Side-chain replacements in a minibinder against a PadR family protein

The target is the transcription regulator PadR N-terminal domain-containing protein from Bacillota bacterium.

Target sequence: MPLINIWGEIILKLKNKLLEDVLEGLIMIILEENDMAGYEILNTIERKTEEIFKSKDISIFPFLYKLENKKYIENYWLEKDIPYKYYKITPKGRETLVEIKKDLYLFNNGLSNFLDSNIR

Starting binder, 91 residues: SLERRVEETYREVEEAVREVVRLLREVPPNGRSREARELARRFVEEARETLARIRRANPRSPAAQRRAIRLLKDAFMQLMYAISELRKLLR

Structures and outcomes alike are computed: a prediction, not an assay, judges each change.

The first mutant, L39M in binder helix 2, is predicted to bind much more tightly than the starting design. The leucine rests against target Y65. Methionine keeps that contact, and its backbone now also forms a hydrogen bond with Y65. The flexible, unbranched side chain may let the helix settle more closely against the aromatic ring. L39M is carried forward.

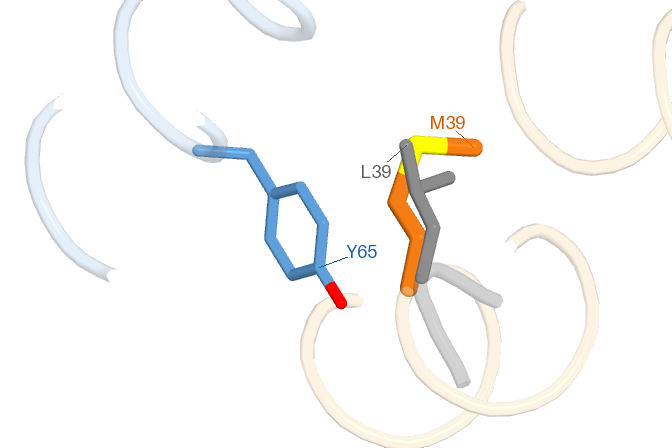
Binder replacement L39M beside target Y65, with the old side chain in gray, the new one in orange and the target in blue. Only one of the repeated predictions is pictured each time, with dashes for its possible hydrogen bonds; the discussion ignores those that don't recur across predictions.

With M77S added in helix 3, the modelled interaction gets stronger. Both the methionine and the serine touch target F61, but nearby binder D74 gains a hydrogen bond to the backbone of target Y39. A smaller side chain plausibly gives the helix room to make that bond. The best design so far becomes L39M+M77S.

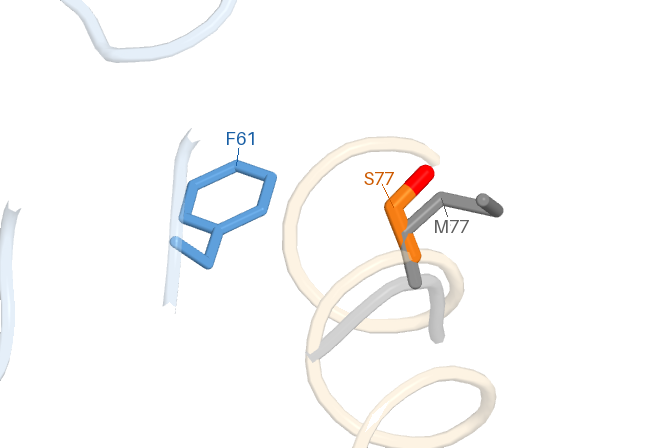
Binder replacement M77S with target F61.

R70F, also in helix 3, is strongly disfavored by the calculation. The arginine lies against target Y39, whereas the phenylalanine finds no lasting partner, and binder D74 loses its hydrogen bond to the target Y39 backbone. An aromatic ring placed near a tyrosine does not necessarily stack with it. The binder keeps R70.

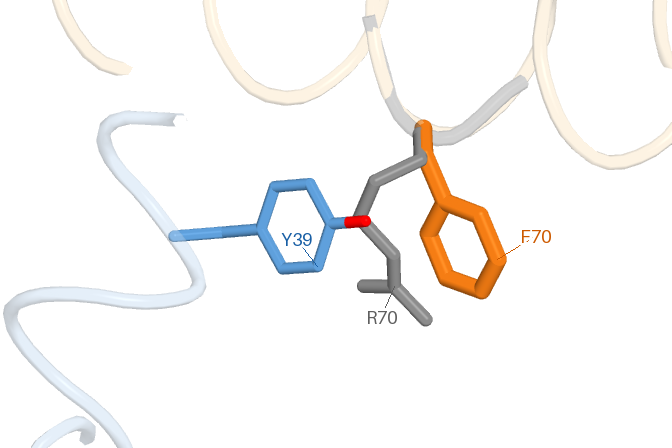
Binder replacement R70F with target Y39.

Q78N makes the binder far less likely to bind, by the model. The glutamine in helix 3 sits against target F61, and with asparagine the complex has no reliable predicted arrangement, so there are no new contacts to compare. Asparagine has the same amide on a chain one carbon shorter, which suggests that reach matters here. The replacement is dropped.

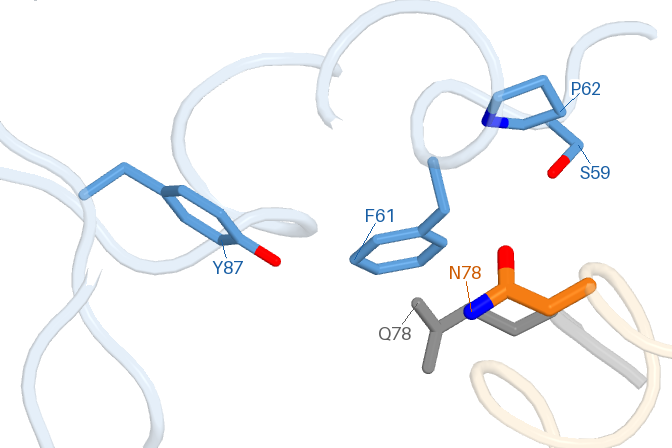
Binder replacement Q78N among target S59, F61, P62 and Y87.

L71Q, in helix 3, is predicted to stabilize the complex. The leucine touches target W77, while the glutamine instead lies against target Y84 and hydrogen-bonds to the backbone of target P83 and K85. An amide can both donate and accept hydrogen bonds, which probably suits the available backbone groups of this strand. Elsewhere, binder T50 now meets target W77, and binder A64 contacts target D81 and bonds to it through its own backbone. The best design so far is now L39M+M77S+L71Q.

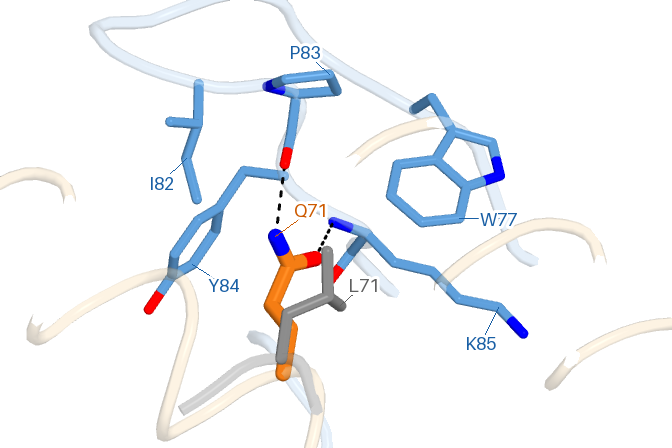
Binder replacement L71Q with target W77, I82, P83, Y84 and K85.

E38A in helix 2 leaves predicted binding about level with the best design so far. Glutamate and alanine both only graze target Y65, so the charge removed appears to contribute little to the interface. The binder retains E38.

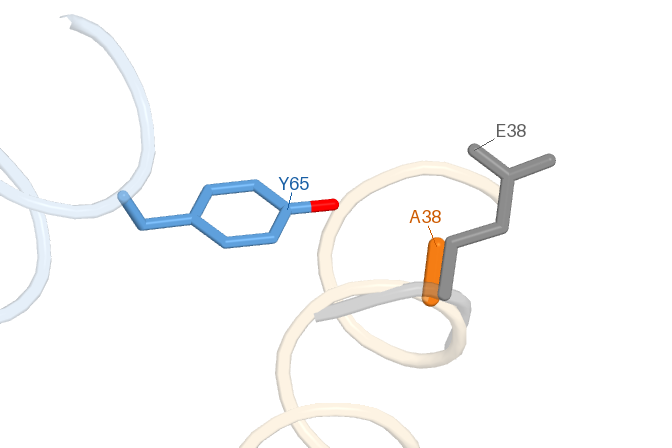
Binder replacement E38A near target Y65.

The Y81L mutant is predicted to bind more weakly. At this helix 3 position, leucine still meets target P62 as the tyrosine does, and the losses come elsewhere. Binder R42 gives up its salt bridge to target E68, binder F43 leaves target F61, and binder D74 leaves target G38. The larger ring may help set the angle at which both helices meet the target. Tyrosine stays.

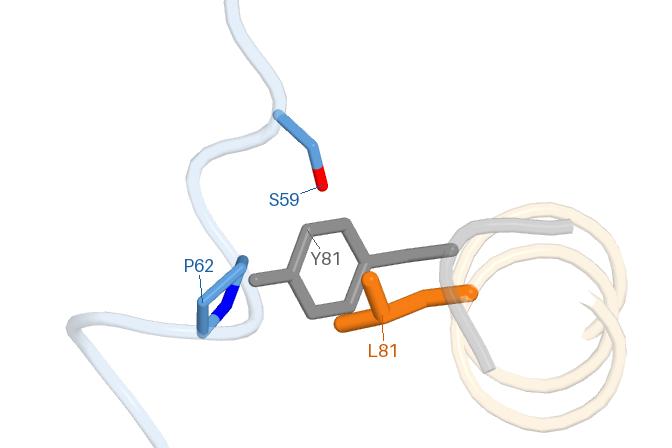
Binder replacement Y81L with target S59 and P62.

The calculation has no clear preference for or against E46D in helix 2. The glutamate forms a salt bridge with target K85 but also sits near the negative charge of target E68. The shorter aspartate keeps the bridge and avoids the like charge. Since this brings no evident gain, the repulsion may be minor, and binder E46 is left in place.

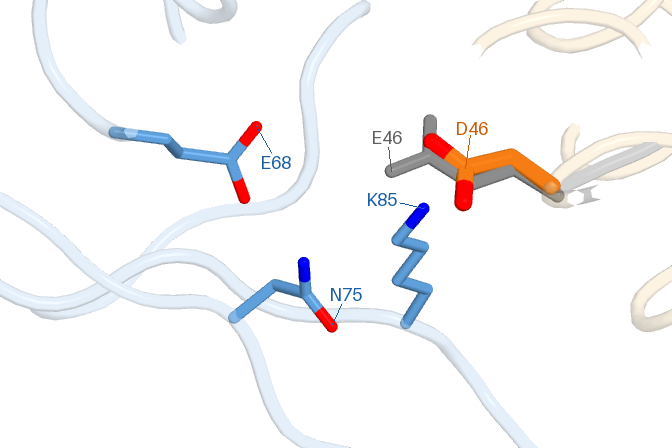
Binder replacement E46D with target E68, N75 and K85.

With R70N, the modelled interaction is about as strong as before. Asparagine maintains the arginine's contact with target Y39 and adds a hydrogen bond to it. This helix 3 position therefore seems to need neither a positive charge nor a long side chain. The replacement is not adopted.

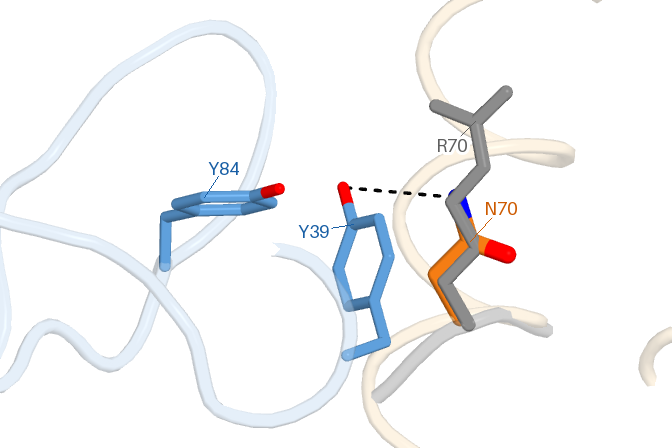
Binder replacement R70N with target Y39 and Y84.

A63S, early in helix 3, makes little difference to predicted binding. The alanine scarcely reaches target D81, while the serine hydrogen-bonds to it, and binder Q71 picks up a contact with target K85. A bond to a loop at the edge of the site may do little more than replace bonds to water. Alanine is kept.

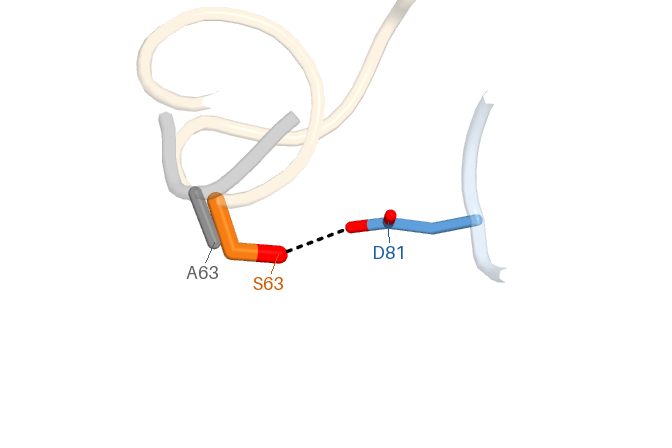
Binder replacement A63S next to target D81.

By the model, the E38D mutant is about as likely to bind as the best design so far. The shorter acid brushes target Y65 just as lightly as the glutamate does. Together with the alanine result, this suggests that binder position 38 lies outside the working part of the interface. It stays as glutamate.

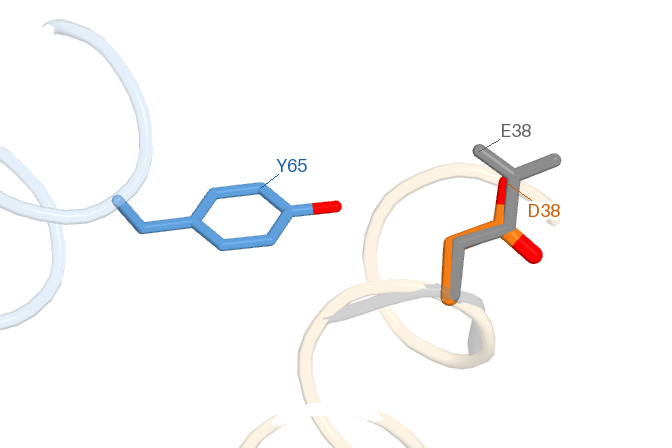
Binder replacement E38D near target Y65.

R53H in helix 2 is predicted to leave the stability of the complex essentially unchanged. The arginine lies against target W77 and P83 and forms a salt bridge with target E79. Histidine keeps the packing without the bridge, and binder T50 loses touch with target W77. Those lost contacts appear dispensable, at least when a histidine ring fills the space. Binder R53 remains.

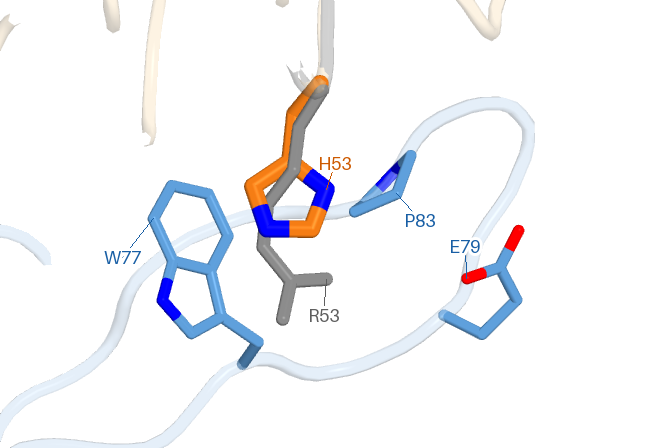
Binder replacement R53H with target W77, E79 and P83.

Reversing a charge in helix 3 with R70E has a roughly neutral effect in the calculation. Glutamate rests on target Y39, as arginine does, and hydrogen-bonds to both target Y39 and Y84, while binder Q71 gains a contact with target K85. Tyrosine hydroxyls can pair with either donors or acceptors, which may be why both charges fit. The added bonds bring no clear advantage, and the replacement is set aside.

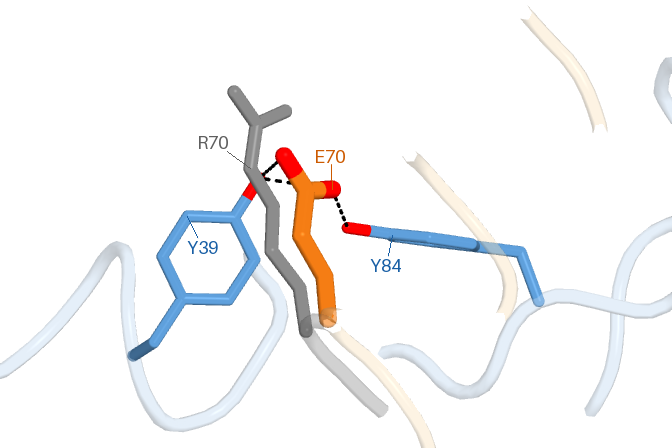
Binder replacement R70E with target Y39 and Y84.

Predicted affinity holds about steady with R70H. Histidine takes over the contact with target Y39, and binder Q71 again touches target K85. Binder R42 exchanges its salt bridge with target E68 for a hydrogen bond to the backbone of target Y65. Because histidine is tolerated, the trouble with phenylalanine may be its lack of polar groups more than its having a ring. Arginine stays at binder position 70.

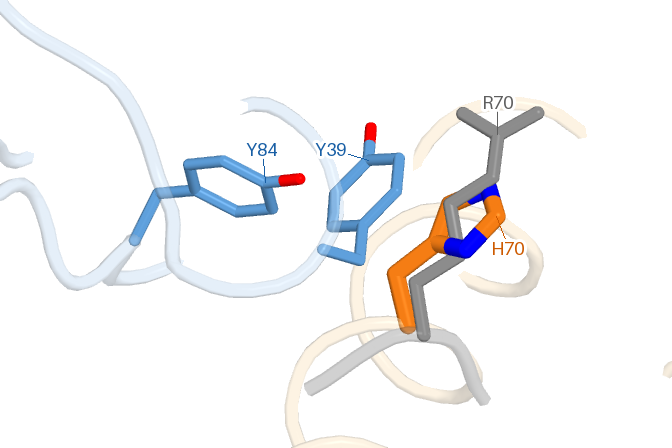
Binder replacement R70H with target Y39 and Y84.

Q71P puts a proline into helix 3, and the modelled interaction is neither clearly stronger nor weaker. Proline still touches target Y84 but cannot make the glutamine's bonds to the backbone of target P83 and K85. The surrounding contacts shift: binder A64 moves from target D81 to I82, binder A68 meets target I82 as binder A57 leaves it, and binder I54 reaches target P83. This new nonpolar packing may offset the lost hydrogen bonds. The binder keeps Q71.

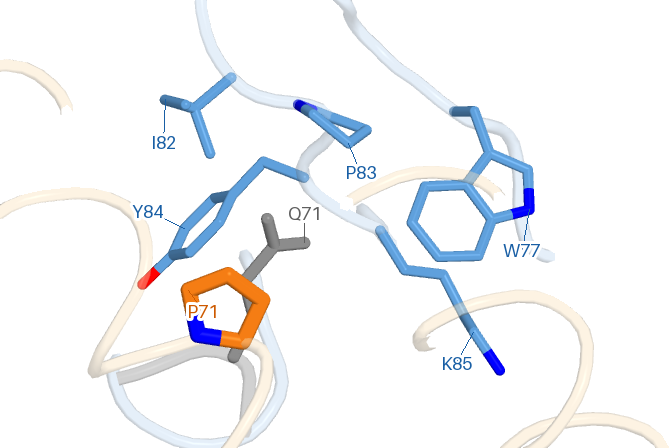
Binder replacement Q71P with target W77, I82, P83, Y84 and K85.

Q78H is predicted to destabilize the complex severely. Histidine still contacts target F61 from helix 3, but binder F43 no longer does, and binder D74 loses both its contact with target G38 and its bond to the target Y39 backbone. The rigid ring may crowd the area around target F61 and displace its neighbors. With asparagine also strongly disfavored, the position seems to need the length and flexibility of glutamine, which is retained.

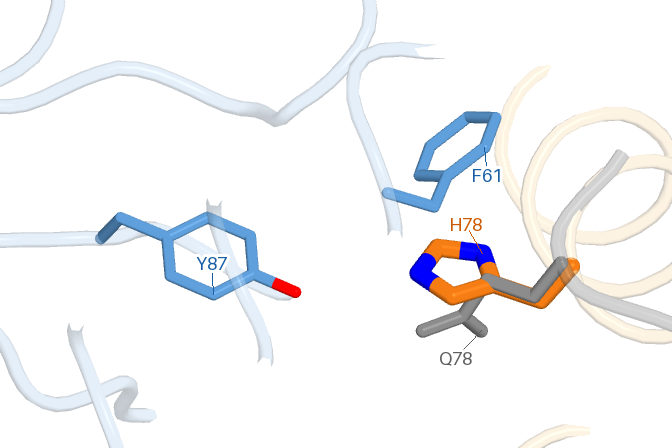
Binder replacement Q78H with target F61 and Y87.

The model rates A57L, at the end of helix 2, as much less likely to bind. The alanine sits against I82 in a target loop, and the leucine mutant cannot be placed on the target with confidence. Crowding is a plausible cause, since Q71P loses the alanine's contact at no apparent net cost, but there are no mutant contacts to confirm it. The replacement is discarded.

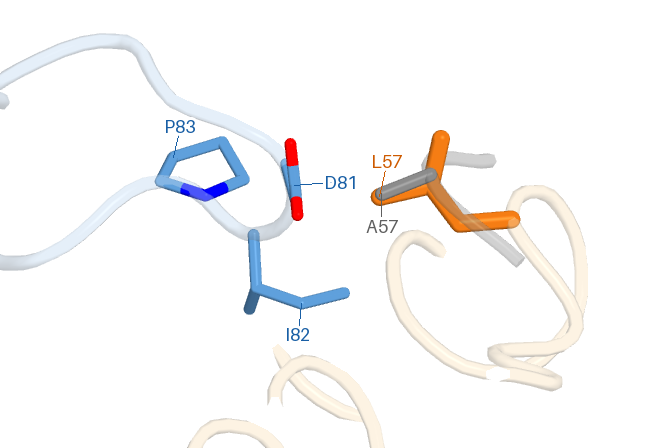
Binder replacement A57L with target D81, I82 and P83.

The calculation heavily disfavors M39K in helix 2. Methionine lies against target Y65 and bonds to it through its backbone, whereas lysine yields no dependable binding arrangement. Lysine is also long and unbranched, so the likely problem is the cost of bringing a charge into a nonpolar contact, perhaps worsened by nearby target K66. Binder M39 is kept.

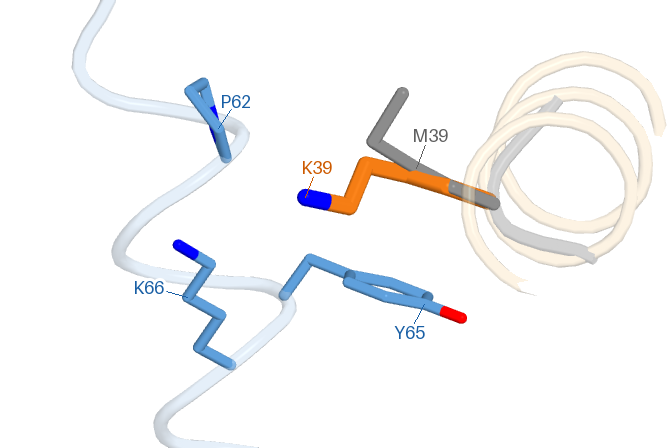
Binder replacement M39K, overlaid on the earlier design's pose, with target P62, Y65 and K66.

With R53L in helix 2, the modelled interaction gets weaker. Like histidine, leucine keeps the packing against target W77 and P83, while the salt bridge to target E79 and the contact of binder T50 with target W77 disappear, so those losses alone are unlikely to explain the drop. Here binder D74 also loses its contact with target G38 and its bond to the target Y39 backbone, although binder R70 gains a contact with target Y84. The flat, polar groups of arginine and histidine may sit against the tryptophan better than a branched aliphatic chain does. The replacement is not kept.

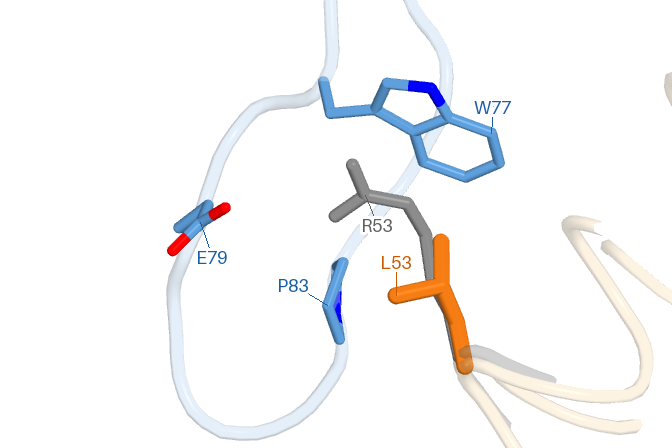
Binder replacement R53L with target W77, E79 and P83.

The best design overall is L39M+M77S+L71Q. It is predicted to bind much more tightly than the starting design, and its interface is modelled with confidence.

Final binder: SLERRVEETYREVEEAVREVVRLLREVPPNGRSREAREMARRFVEEARETLARIRRANPRSPAAQRRAIRQLKDAFSQLMYAISELRKLLR

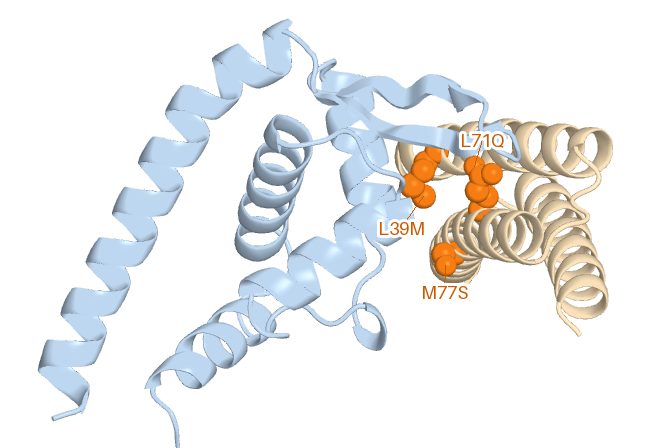
The final complex, with the target in pale blue, the binder in pale orange and the side chains of L39M+M77S+L71Q as orange spheres.

The predictions favor a binder that covers the target's aromatic residues with closely fitted side chains and hydrogen-bonds to its backbone. On binder helix 2, that means a flexible, uncharged methionine at position 39 against target Y65, arginine or histidine at 53 against target W77 and P83, and a small alanine at 57 beside target I82. Binder F43 spans target F61 and Y65, and binder R42 pairs with target E68, though neither is tested by replacement. Either acid at binder position 46 can pair with target K85.

On binder helix 3, the predictions favor a small serine at 77 and glutamine at 78 against target F61, and tyrosine over leucine at 81 against target P62. Glutamine at binder position 71 reaches the backbone of target P83 and K85, with proline faring similarly through different contacts. Binder position 70 accepts polar side chains, charged or neutral, that stay against target Y39. Several disfavored mutants loosen the hold of binder D74 on target G38 or Y39, so that contact looks worth preserving.

The calculation argues against lysine at binder position 39, leucine at 53, 57 or 81, phenylalanine at 70, and a shorter or ring-shaped side chain at 78. It offers little reward for changing binder position 38 or for adding hydrogen bonds from 63 and 70.